The site on this ubiquitin-like domain-containing protein from sea stars (Asteroidea) poses a mixed chemical problem. An exposed strand offers backbone groups that another strand can pair with, and its side chains alternate between greasy and polar. Around it stand several lysines and an arginine, whose long, positively charged side chains can attract acids or lie flat against greasy groups. Beside the strand, a helix presents a small patch of cysteine and alanine, with a glutamate next to it. A binder has to satisfy all three surfaces at once. Every structure and every outcome described here is computed at the binding interface, not measured in a laboratory.

Target sequence: MSEQVPKQSTDVKDKSNDQILVKVRGQDNSIIQFKIKKGTPFRKLMCAYCEKQGVQLDIMRFRFDGVAIGHNDTPRSIDIEDDDTIEAYMPQTGGQWSRH

Starting binder, a 91-residue minibinder: SPTIFVIDLDDADEELEEIREDLKKIASDYEELKAAIKRMIEEIKKDKDGRYGTYRRTVRVGGKLYEITIIVMADDDGKPFVFLSVYELPN

Predicted complex (target, then binder):
């Protein structure tokens, strides 16, 4: 481990420092904290959040810094850092019935 | 508020070691807490179908009571992963 081998550092770098804390703020201002790896697809976090809240995944939207988070995004791909907060919303809150 | 950890079921020992400092913040006897979590994971693995669902146990660690919750889900490749949370109960 302490030996330096400059050739083979490209594939194996997932040490414990690859974990970050991501906070998810719901519409009620509640916070749920997740510890995930930087390479973990957000789909896993989103599924966990929805399961805990008792809602379906496809009705929830997640945003970081105002930008929508896709299921295949990772903390690394969208540059989320440790202790950052993402927001969870249900995008439809008003009635959308036919006019009549 | 409790932190939820996302870990792979197949590498539980390594995954729990990676979050050891977080677990130590929850319970002073990390080794006993880790052992309790591993027992739950081994029981989940013995469920022949790797059933998805919520597993909840109350355990005593270092004289205090904790609730361990493990929710088992499959990723897109069909491999199981778990949500783990540990919460100290009032005594």
């Amino acid at each position: 481990m302490s030996e330096q081998v400059p050739k083979q550092s490209t594939d194996v770098k997932d040490k414990s420092n690859d974990q970050i804390l991501v906070k998810v703020r719901g519409q009620d201002n509640s916070i749920i904290q997740f510890k995930i790896k930087k390479g973990t697809p957000f789909r896993k976090l989103m599924c966990a959040y929805c399961e805990k809240q008792g809602v379906q995944l496809d009705i929830m939207r997640f945003r970081f810094d105002g930008v929508a988070i896709g299921h295949n995004d990772t903390p690394r791909s969208i540059d989320i850092e440790d202790d950052d907060t993402i927001e969870a919303y249900m995008p439809q809150t008003g009635g959308q019935w036919s006019r009549h | 508020s409790p932190t939820i950890f996302v870990i792979d079921l197949d590498d539980a020992d390594e995954e729990l070691e990676e979050i050891r400092e977080d677990l130590k913040k929850i319970a002073s006897d990390y080794e006993e807490l880790k052992a309790a979590i591993k027992r739950m994971i081994e029981e989940i693995k013995k469920d022949k179908d790797g059933r998805y669902g919520t597993y909840r146990r109350t355990v005593r660690v270092g004289g205090k009571l904790y609730e361990i919750t493990i929710i088992v889900m499959a990723d897109d490749d069909g491999k199981p992963f778990v949500f783990l949370s540990v919460y100290e109960l009032p005594n």

In the starting model, the binder's first strand lies along the target strand. The backbone of binder I4 hydrogen-bonds with target Q33 and K35, and that of V6 with K35. Binder D8 forms a salt bridge with target K44, while E15 and E18 on the binder's first helix reach K37 and D22 reaches K35. On the binder's third and fourth strands, I71 rests against target E51, M73 against C47, F81 against K44 and F83 against A48. This design is the first parent.

### D8E, E15D and D75S

The first design lengthens one acid, shortens another and replaces a third with serine. The modelled interface stays level with the parent's, so the parent is kept. Binder E8 still pairs with target K44, and D15 still pairs with K37. Residue 75 only grazes K44, as aspartate or as serine. The likely reason for the level result is that charge is preserved at both salt bridges.

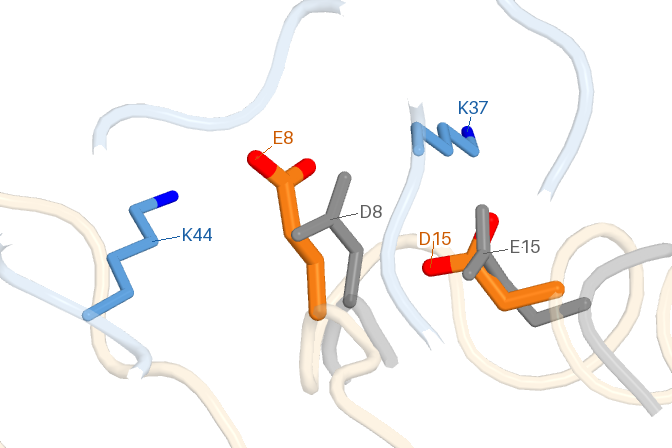
Close-up of D8E and E15D beside target K37 and K44, with the old side chains gray, the new ones orange and the target's residues blue. In every panel, a dashed line is a polar contact in that particular model; the text follows the consensus of the predictions, so the two can differ.

### F81W and Y87E

Here a strand phenylalanine becomes tryptophan, and a nearby tyrosine becomes glutamate. The modelled interface improves, and both mutations carry forward into a new parent. Binder F81 touches only target K44, whereas W81 covers K44 and also reaches C47. Residue 87 has no lasting contact before or after. The larger aromatic surface of tryptophan may help, but the two mutations are not separated.

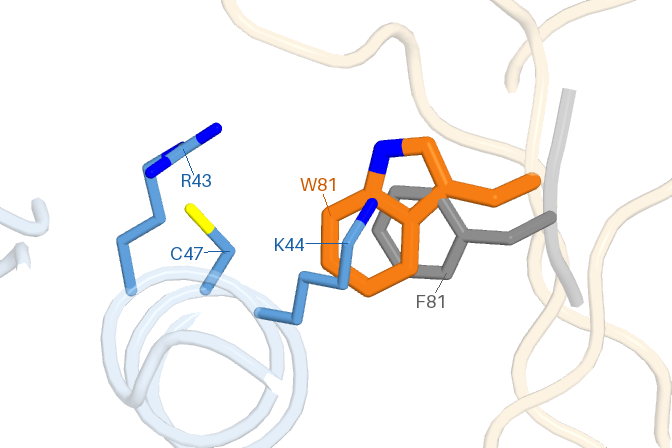
Close-up of F81W beside target R43, K44 and C47.

### T3L, V6I and I71F

Three positions gain larger greasy side chains, two on the first strand and one on the third. This design scores above the parent, and all three mutations are kept. Binder T3 has a hydrogen bond to target Q33; L3 gives that up and lies against Q33 and F34. I6 adds contact with L45 to V6's contacts with I36 and K44, and its backbone bonds with K35. F71 rests against E51, as I71 did. Nearby, binder S1 exchanges a side-chain hydrogen bond to the backbone of I31 for contact with I31 and Q33, and the backbone of P2 now bonds with Q33. Added greasy surface is a plausible common cause, though no single mutation can claim the gain.

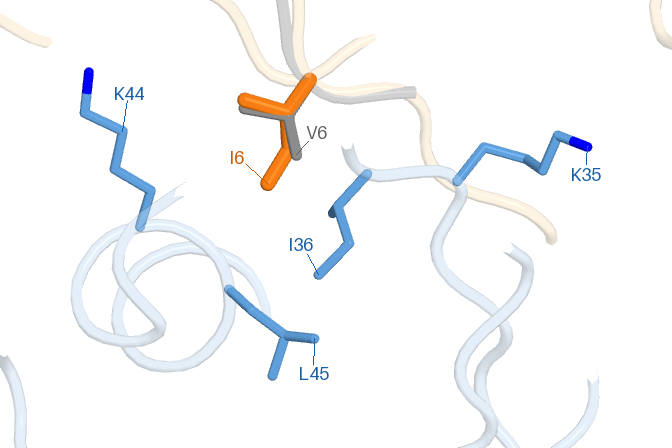
Close-up of V6I beside target K35, I36, K44 and L45.

### P2R, E14R and F71Q

This design places arginines at two positions and swaps the new phenylalanine for glutamine. It scores about level with the parent, which stays in place. The backbone bond between binder residue 2 and target Q33 survives. R14 loses the salt bridge that E14 makes with target K15, while Q71 replaces F71's contact with a hydrogen bond to E51. Gains and losses may simply offset each other.

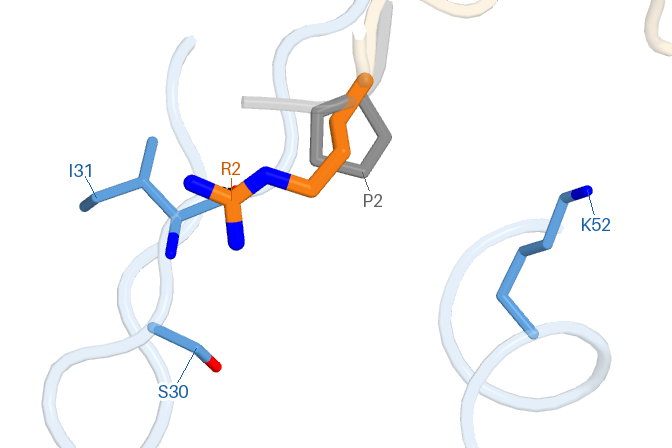
Close-up of P2R beside target S30, I31 and K52.

### F5W, D11R and D22Y

A strand phenylalanine becomes tryptophan, a loop aspartate becomes arginine, and a helix aspartate becomes tyrosine. The modelled interface deteriorates badly, and none of the three is kept. W5 still rests against target K35, as F5 did. R11 sits near K37, positive beside positive, and Y22 loses D22's salt bridge with K35. The pairing of binder E18 with K37 disappears too. Unfavorable charge is the likeliest reading, although the share of each mutation is unknown.

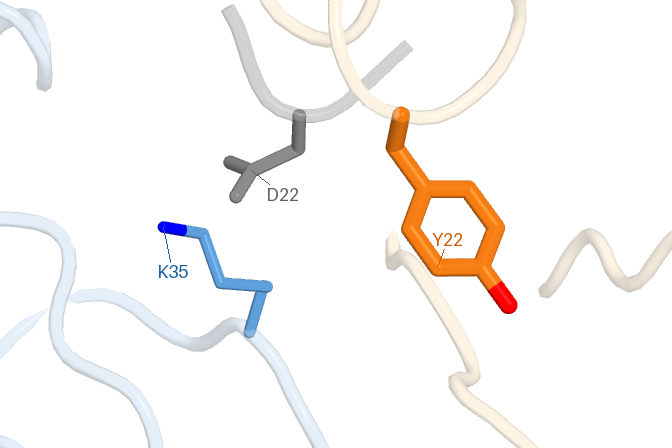
Close-up of D22Y beside target K35.

### P2E, E14N and E15K

The chain's second residue turns acidic, while two helix glutamates become asparagine and lysine. This design scores below the parent and is set aside. E2 keeps the backbone bond with target Q33 and even gains a salt bridge with K52. On the helix, however, N14 loses the pairing with K15, and K15 of the binder loses E15's pairing with target K37. Putting a positive charge on a helix that faces lysines probably costs more than the new salt bridge returns.

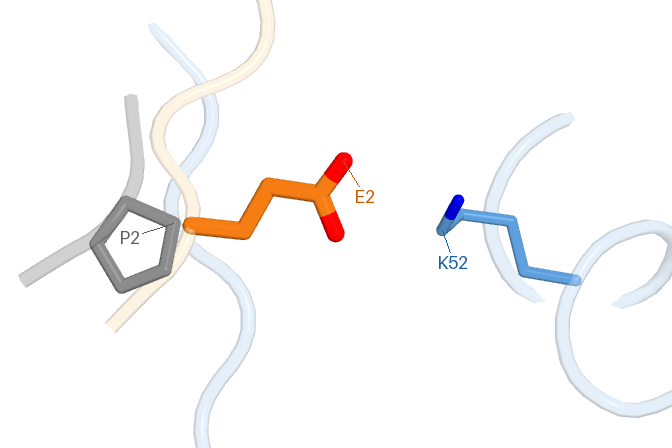
Close-up of P2E beside target K52, with the old binder laid onto the new pose.

### L3M, I6T and E14K

Two greasy strand residues change, one to methionine and one to the smaller, more polar threonine, and a helix glutamate becomes lysine. The mutations together are expected to hurt, and the parent remains. M3 still lies against target Q33 but loses F34. T6 merely brushes K35 and I36, where I6 has a backbone bond with K35 and contact with I36, K44 and L45. K14 also loses the salt bridge with target K15, and E15's pairing with K37 goes as well. The shrinking greasy surface at position 6 is a likely contributor.

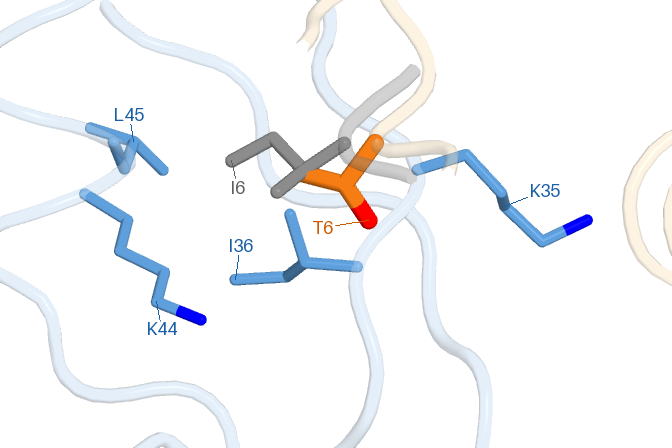
Close-up of I6T beside target K35, I36, K44 and L45.

### F71M and E87D

Phenylalanine gives way to methionine, and a glutamate is shortened to aspartate. There is no real change in the modelled interface, and the parent stands. M71 rests against target E51 just as F71 does. In this parent E87 has a salt bridge with K52, which the shorter D87 hardly reaches. Methionine is also large and greasy, which may be why the exchange is tolerated.

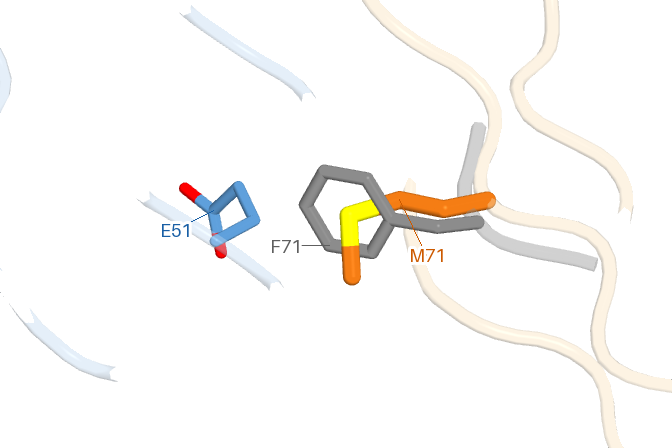
Close-up of F71M beside target E51.

### S1T, M73Y and E87Q

The first residue gains a methyl group, a strand methionine becomes tyrosine, and a glutamate becomes its uncharged relative, glutamine. The design scores below the parent, so nothing is kept. T1 still touches target I31 and Q33, and Y73 still touches C47. A new salt bridge even joins binder D75 to R43. The visible loss is at residue 87, where neutral Q87 cannot form E87's salt bridge with K52. That may contribute, but the contacts don't settle the matter.

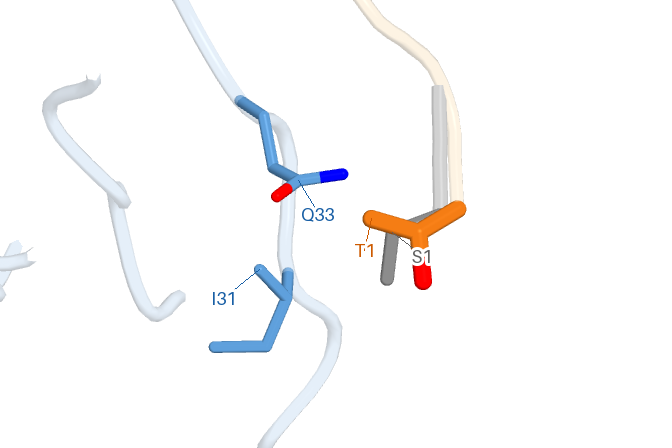
Close-up of S1T beside target I31 and Q33.

### L3T and W81F

This design returns two positions to their starting residues. It scores about the same as the parent, which is retained. T3 recovers its hydrogen bond to target Q33 but loses contact with F34. F81 still rests against K44. Binder S1 lets go of I31 and Q33, and the backbone bond between P2 and Q33 vanishes. The contacts alone do not explain why these losses cost so little; the result does leave the separate value of L3 and W81 in doubt.

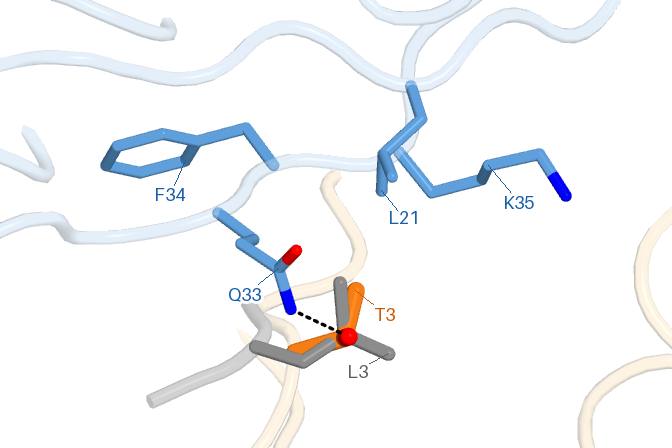
Close-up of L3T beside target L21, Q33, F34 and K35.

### I6V, E18R and E87R

Isoleucine is trimmed to valine, and two glutamates become arginines. The modelled interface is far worse, and the parent is unchanged. V6 keeps the backbone bond with target K35 and contact with I36, but loses K44 and L45. R18 gives up E18's salt bridge with K37 and now holds a like charge close to that lysine, while R87 loses the pairing with K52. Charge repulsion probably matters here, with the smaller V6 as a possible second cost.

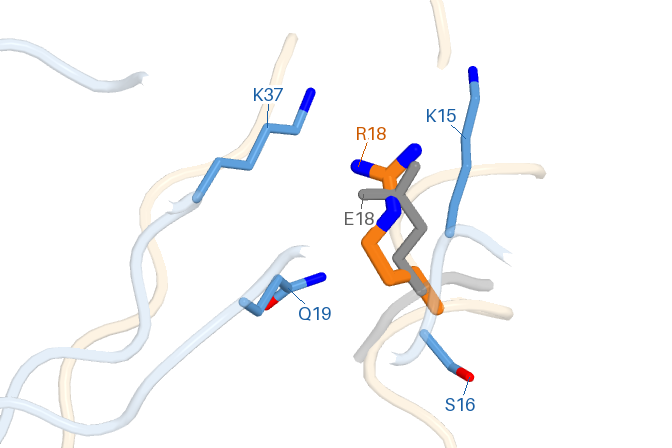
Close-up of E18R beside target K15, S16, Q19 and K37.

### I19N, K46G and D76E

A helix isoleucine becomes asparagine, a lysine away from the target becomes glycine, and a loop aspartate is lengthened to glutamate. The modelled interface improves, and all three mutations join the parent. I19 only skims target Q19; N19 rests against Q19 and forms a hydrogen bond to K35. Residue 46 has no contact either way, and E76 stays at the fringe, near R43 and N72. Binder E18 also gains a hydrogen bond to Q19. A polar side chain probably suits these polar neighbors better, though the gain belongs to the set.

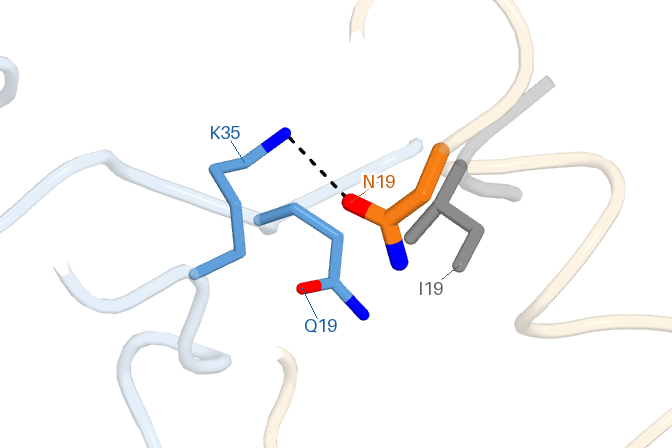
Close-up of I19N beside target Q19 and K35.

### K24R, D77K and F83A

One lysine becomes arginine, a loop aspartate becomes lysine, and a strand phenylalanine is cut back to alanine. This design scores above the parent and replaces it, with all three mutations carried forward. Residues 24 and 77 do not meet the target before or after. F83 touches target A48 and E51, while A83 only skims A48. Around it, binder F71 gains contact with C47, T54 gains a hydrogen bond to E51, and P2 gains contact with K52; I4 loses K52 and N19 loses its contact with Q19. The smaller alanine may leave room for its neighbors, but that remains an inference.

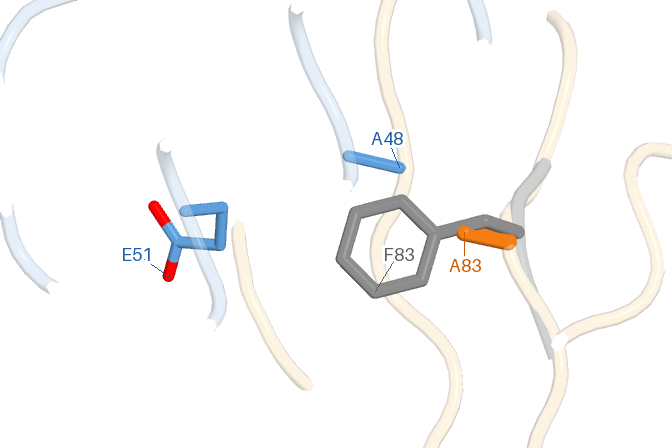
Close-up of F83A beside target A48 and E51.

### N19T and D75Y

The new asparagine becomes threonine, and an aspartate at the edge becomes tyrosine. The modelled interface deteriorates, and the parent is kept. T19 loses N19's hydrogen bond to target K35 and only skims Q19. Y75 has no lasting contact, and binder F71 loses C47 and A48. The missing hydrogen bond is a reasonable suspect, but the tyrosine may share the blame.

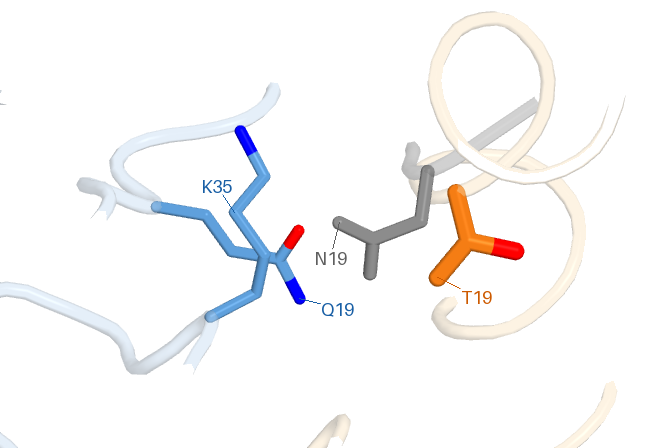
Close-up of N19T beside target Q19 and K35.

### P2Y, F71T and W81Q

Proline becomes tyrosine, while two large aromatics give way to threonine and glutamine. This design falls below the parent and is not adopted. Y2 keeps its backbone bond with target Q33 and its contact with K52, and adds I32. T71, however, is left at the edge of E51, where F71 also covers C47 and A48. Q81 keeps K44 but loses C47 and A48, and binder D8 loses its salt bridge with K44. Two smaller, more polar side chains probably cover the greasy patch less well.

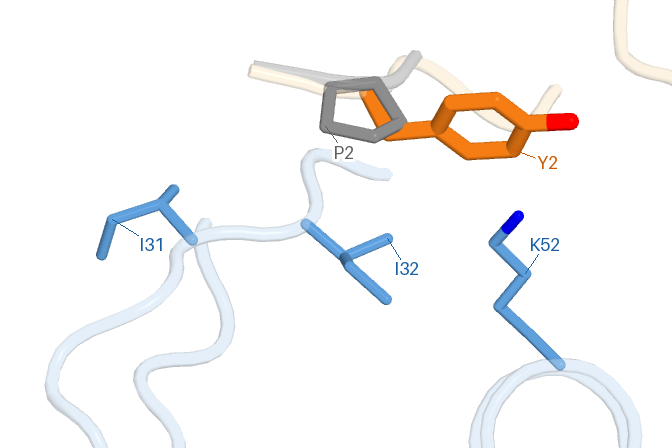
Close-up of P2Y beside target I31, I32 and K52.

### E42R, K48P and G50P

A helix glutamate becomes arginine, and two loop residues become prolines. The modelled interface holds level, and the parent stays as it was. None of these positions meets the target before or after mutation. That distance is the simplest explanation for the small effect.

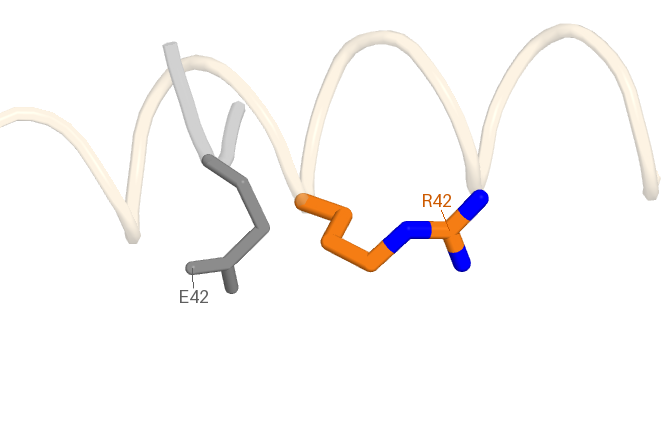
Close-up of E42R, with no target residue close enough to be drawn.

### E15L and R20H

A helix glutamate becomes greasy leucine, and an arginine becomes histidine. The result is on a par with the parent, which is retained. In this parent E15 rests against target K37 without a listed salt bridge, and L15 rests there too. Residue 20 has no lasting contact in either form. Leucine can probably lie along the carbon chain of K37, so an acid is not strictly required here.

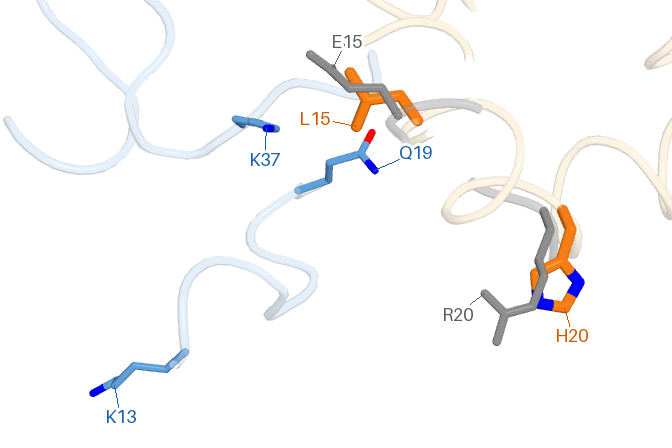
Close-up of E15L and R20H beside target K13, Q19 and K37.

### R51E and E67R

These two mutations reverse charge, one in a loop and one on the third strand. The modelled interface is essentially unchanged, and the parent remains. Neither residue reaches the target in either form, though binder E18 picks up contact with N17. Both positions are probably too remote for their charge to matter much.

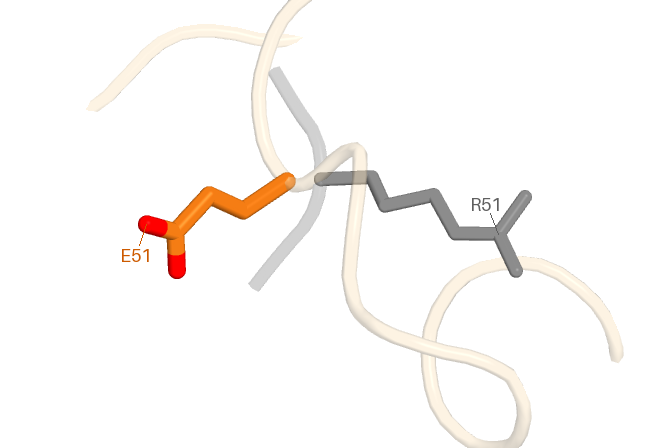
Close-up of R51E, with no target residue close enough to be drawn.

### L3E, I6V and A83Q

Leucine becomes glutamate, isoleucine is trimmed to valine, and the small alanine grows into glutamine. The modelled interface is far worse, and none of the mutations is kept. E3 scarcely meets target Q33, while S1 loses I31 and Q33 and the backbone of P2 loses its bond with Q33. V6 keeps K35, I36 and K44 but gives up F34. Q83 gains fuller contact with A48, which does not rescue the design. A charged group in place of greasy L3 is a likely problem, though the three effects are not separated.

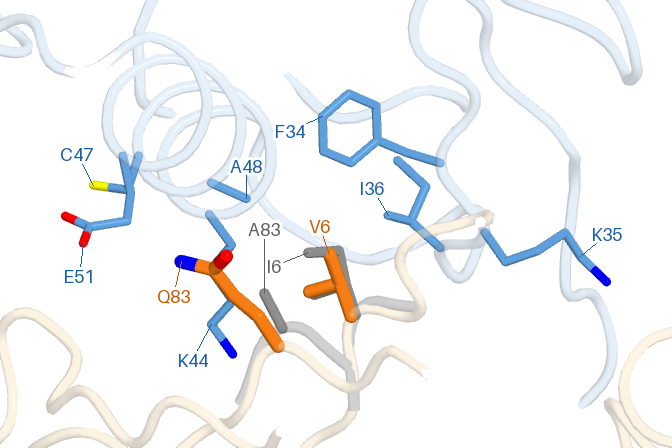
Close-up of I6V and A83Q beside target F34, K35, I36, K44, C47, A48 and E51.

### The overall best

The best design is the parent formed when K24R, D77K and F83A joined the earlier gains. Its modelled interface is far better than that of the starting binder, and the predicted pose is confident.

Final binder sequence: SPLIFIIDLDDADEELEENREDLRKIASDYEELKAAIKRMIEEIKGDKDGRYGTYRRTVRVGGKLYEITIFVMADEKGKPWVALSVEELPN

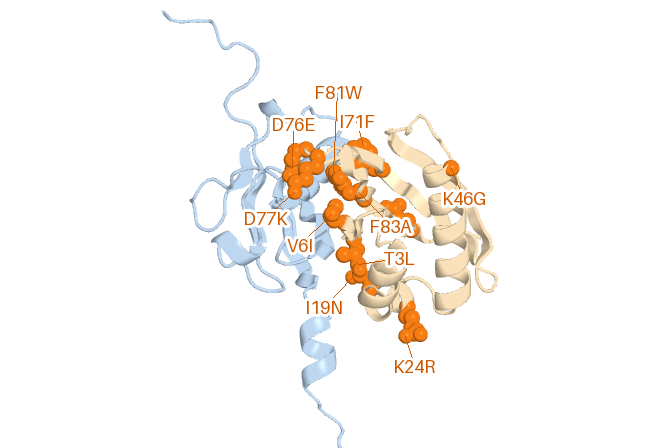
The whole final complex, with the target pale blue, the binder pale orange, and the side chains that differ from the start shown as orange spheres.

### What this target wants from a binder

The predictions favor a first strand that pairs with target Q33 and K35 through its backbone. Position 6 most consistently wants a full-sized greasy residue: isoleucine arrives with a gain, and designs with valine or threonine there fall behind, always alongside other mutations. Position 3 tolerates leucine or threonine, while glutamate appears only in a much weaker design.

Facing the lysines, the first helix is best kept free of added positive charge. Acids at 18 and 22 pair with K37 and K35, and the designs that replace them do far worse. Position 15 is more forgiving, accepting glutamate, aspartate or leucine, but lysine there comes with a loss. At 19, asparagine, with its hydrogen bond to K35, is favored over isoleucine and threonine, again within sets of mutations.

Against C47, A48 and E51, the predictions favor broad side chains at 71 and 81 with a small one at 83. Phenylalanine at 71 can be exchanged for methionine or glutamine at little cost, but threonine appears in a weaker design. At 81 an aromatic is the safer choice: tryptophan and phenylalanine both serve, while glutamine comes with a loss. Alanine at 83 accompanies a gain, and glutamine there a large loss.

Finally, a new contact is not a gain in itself. The salt bridge from E2 to K52 and the fuller contact of Q83 with A48 both appear in designs that are predicted to be worse. Changes far from the target, such as those at 42, 48, 50, 51 and 67, do little to the modelled interface, so the predictions favor spending effort on the strand, the acidic helix face and the aromatic patch.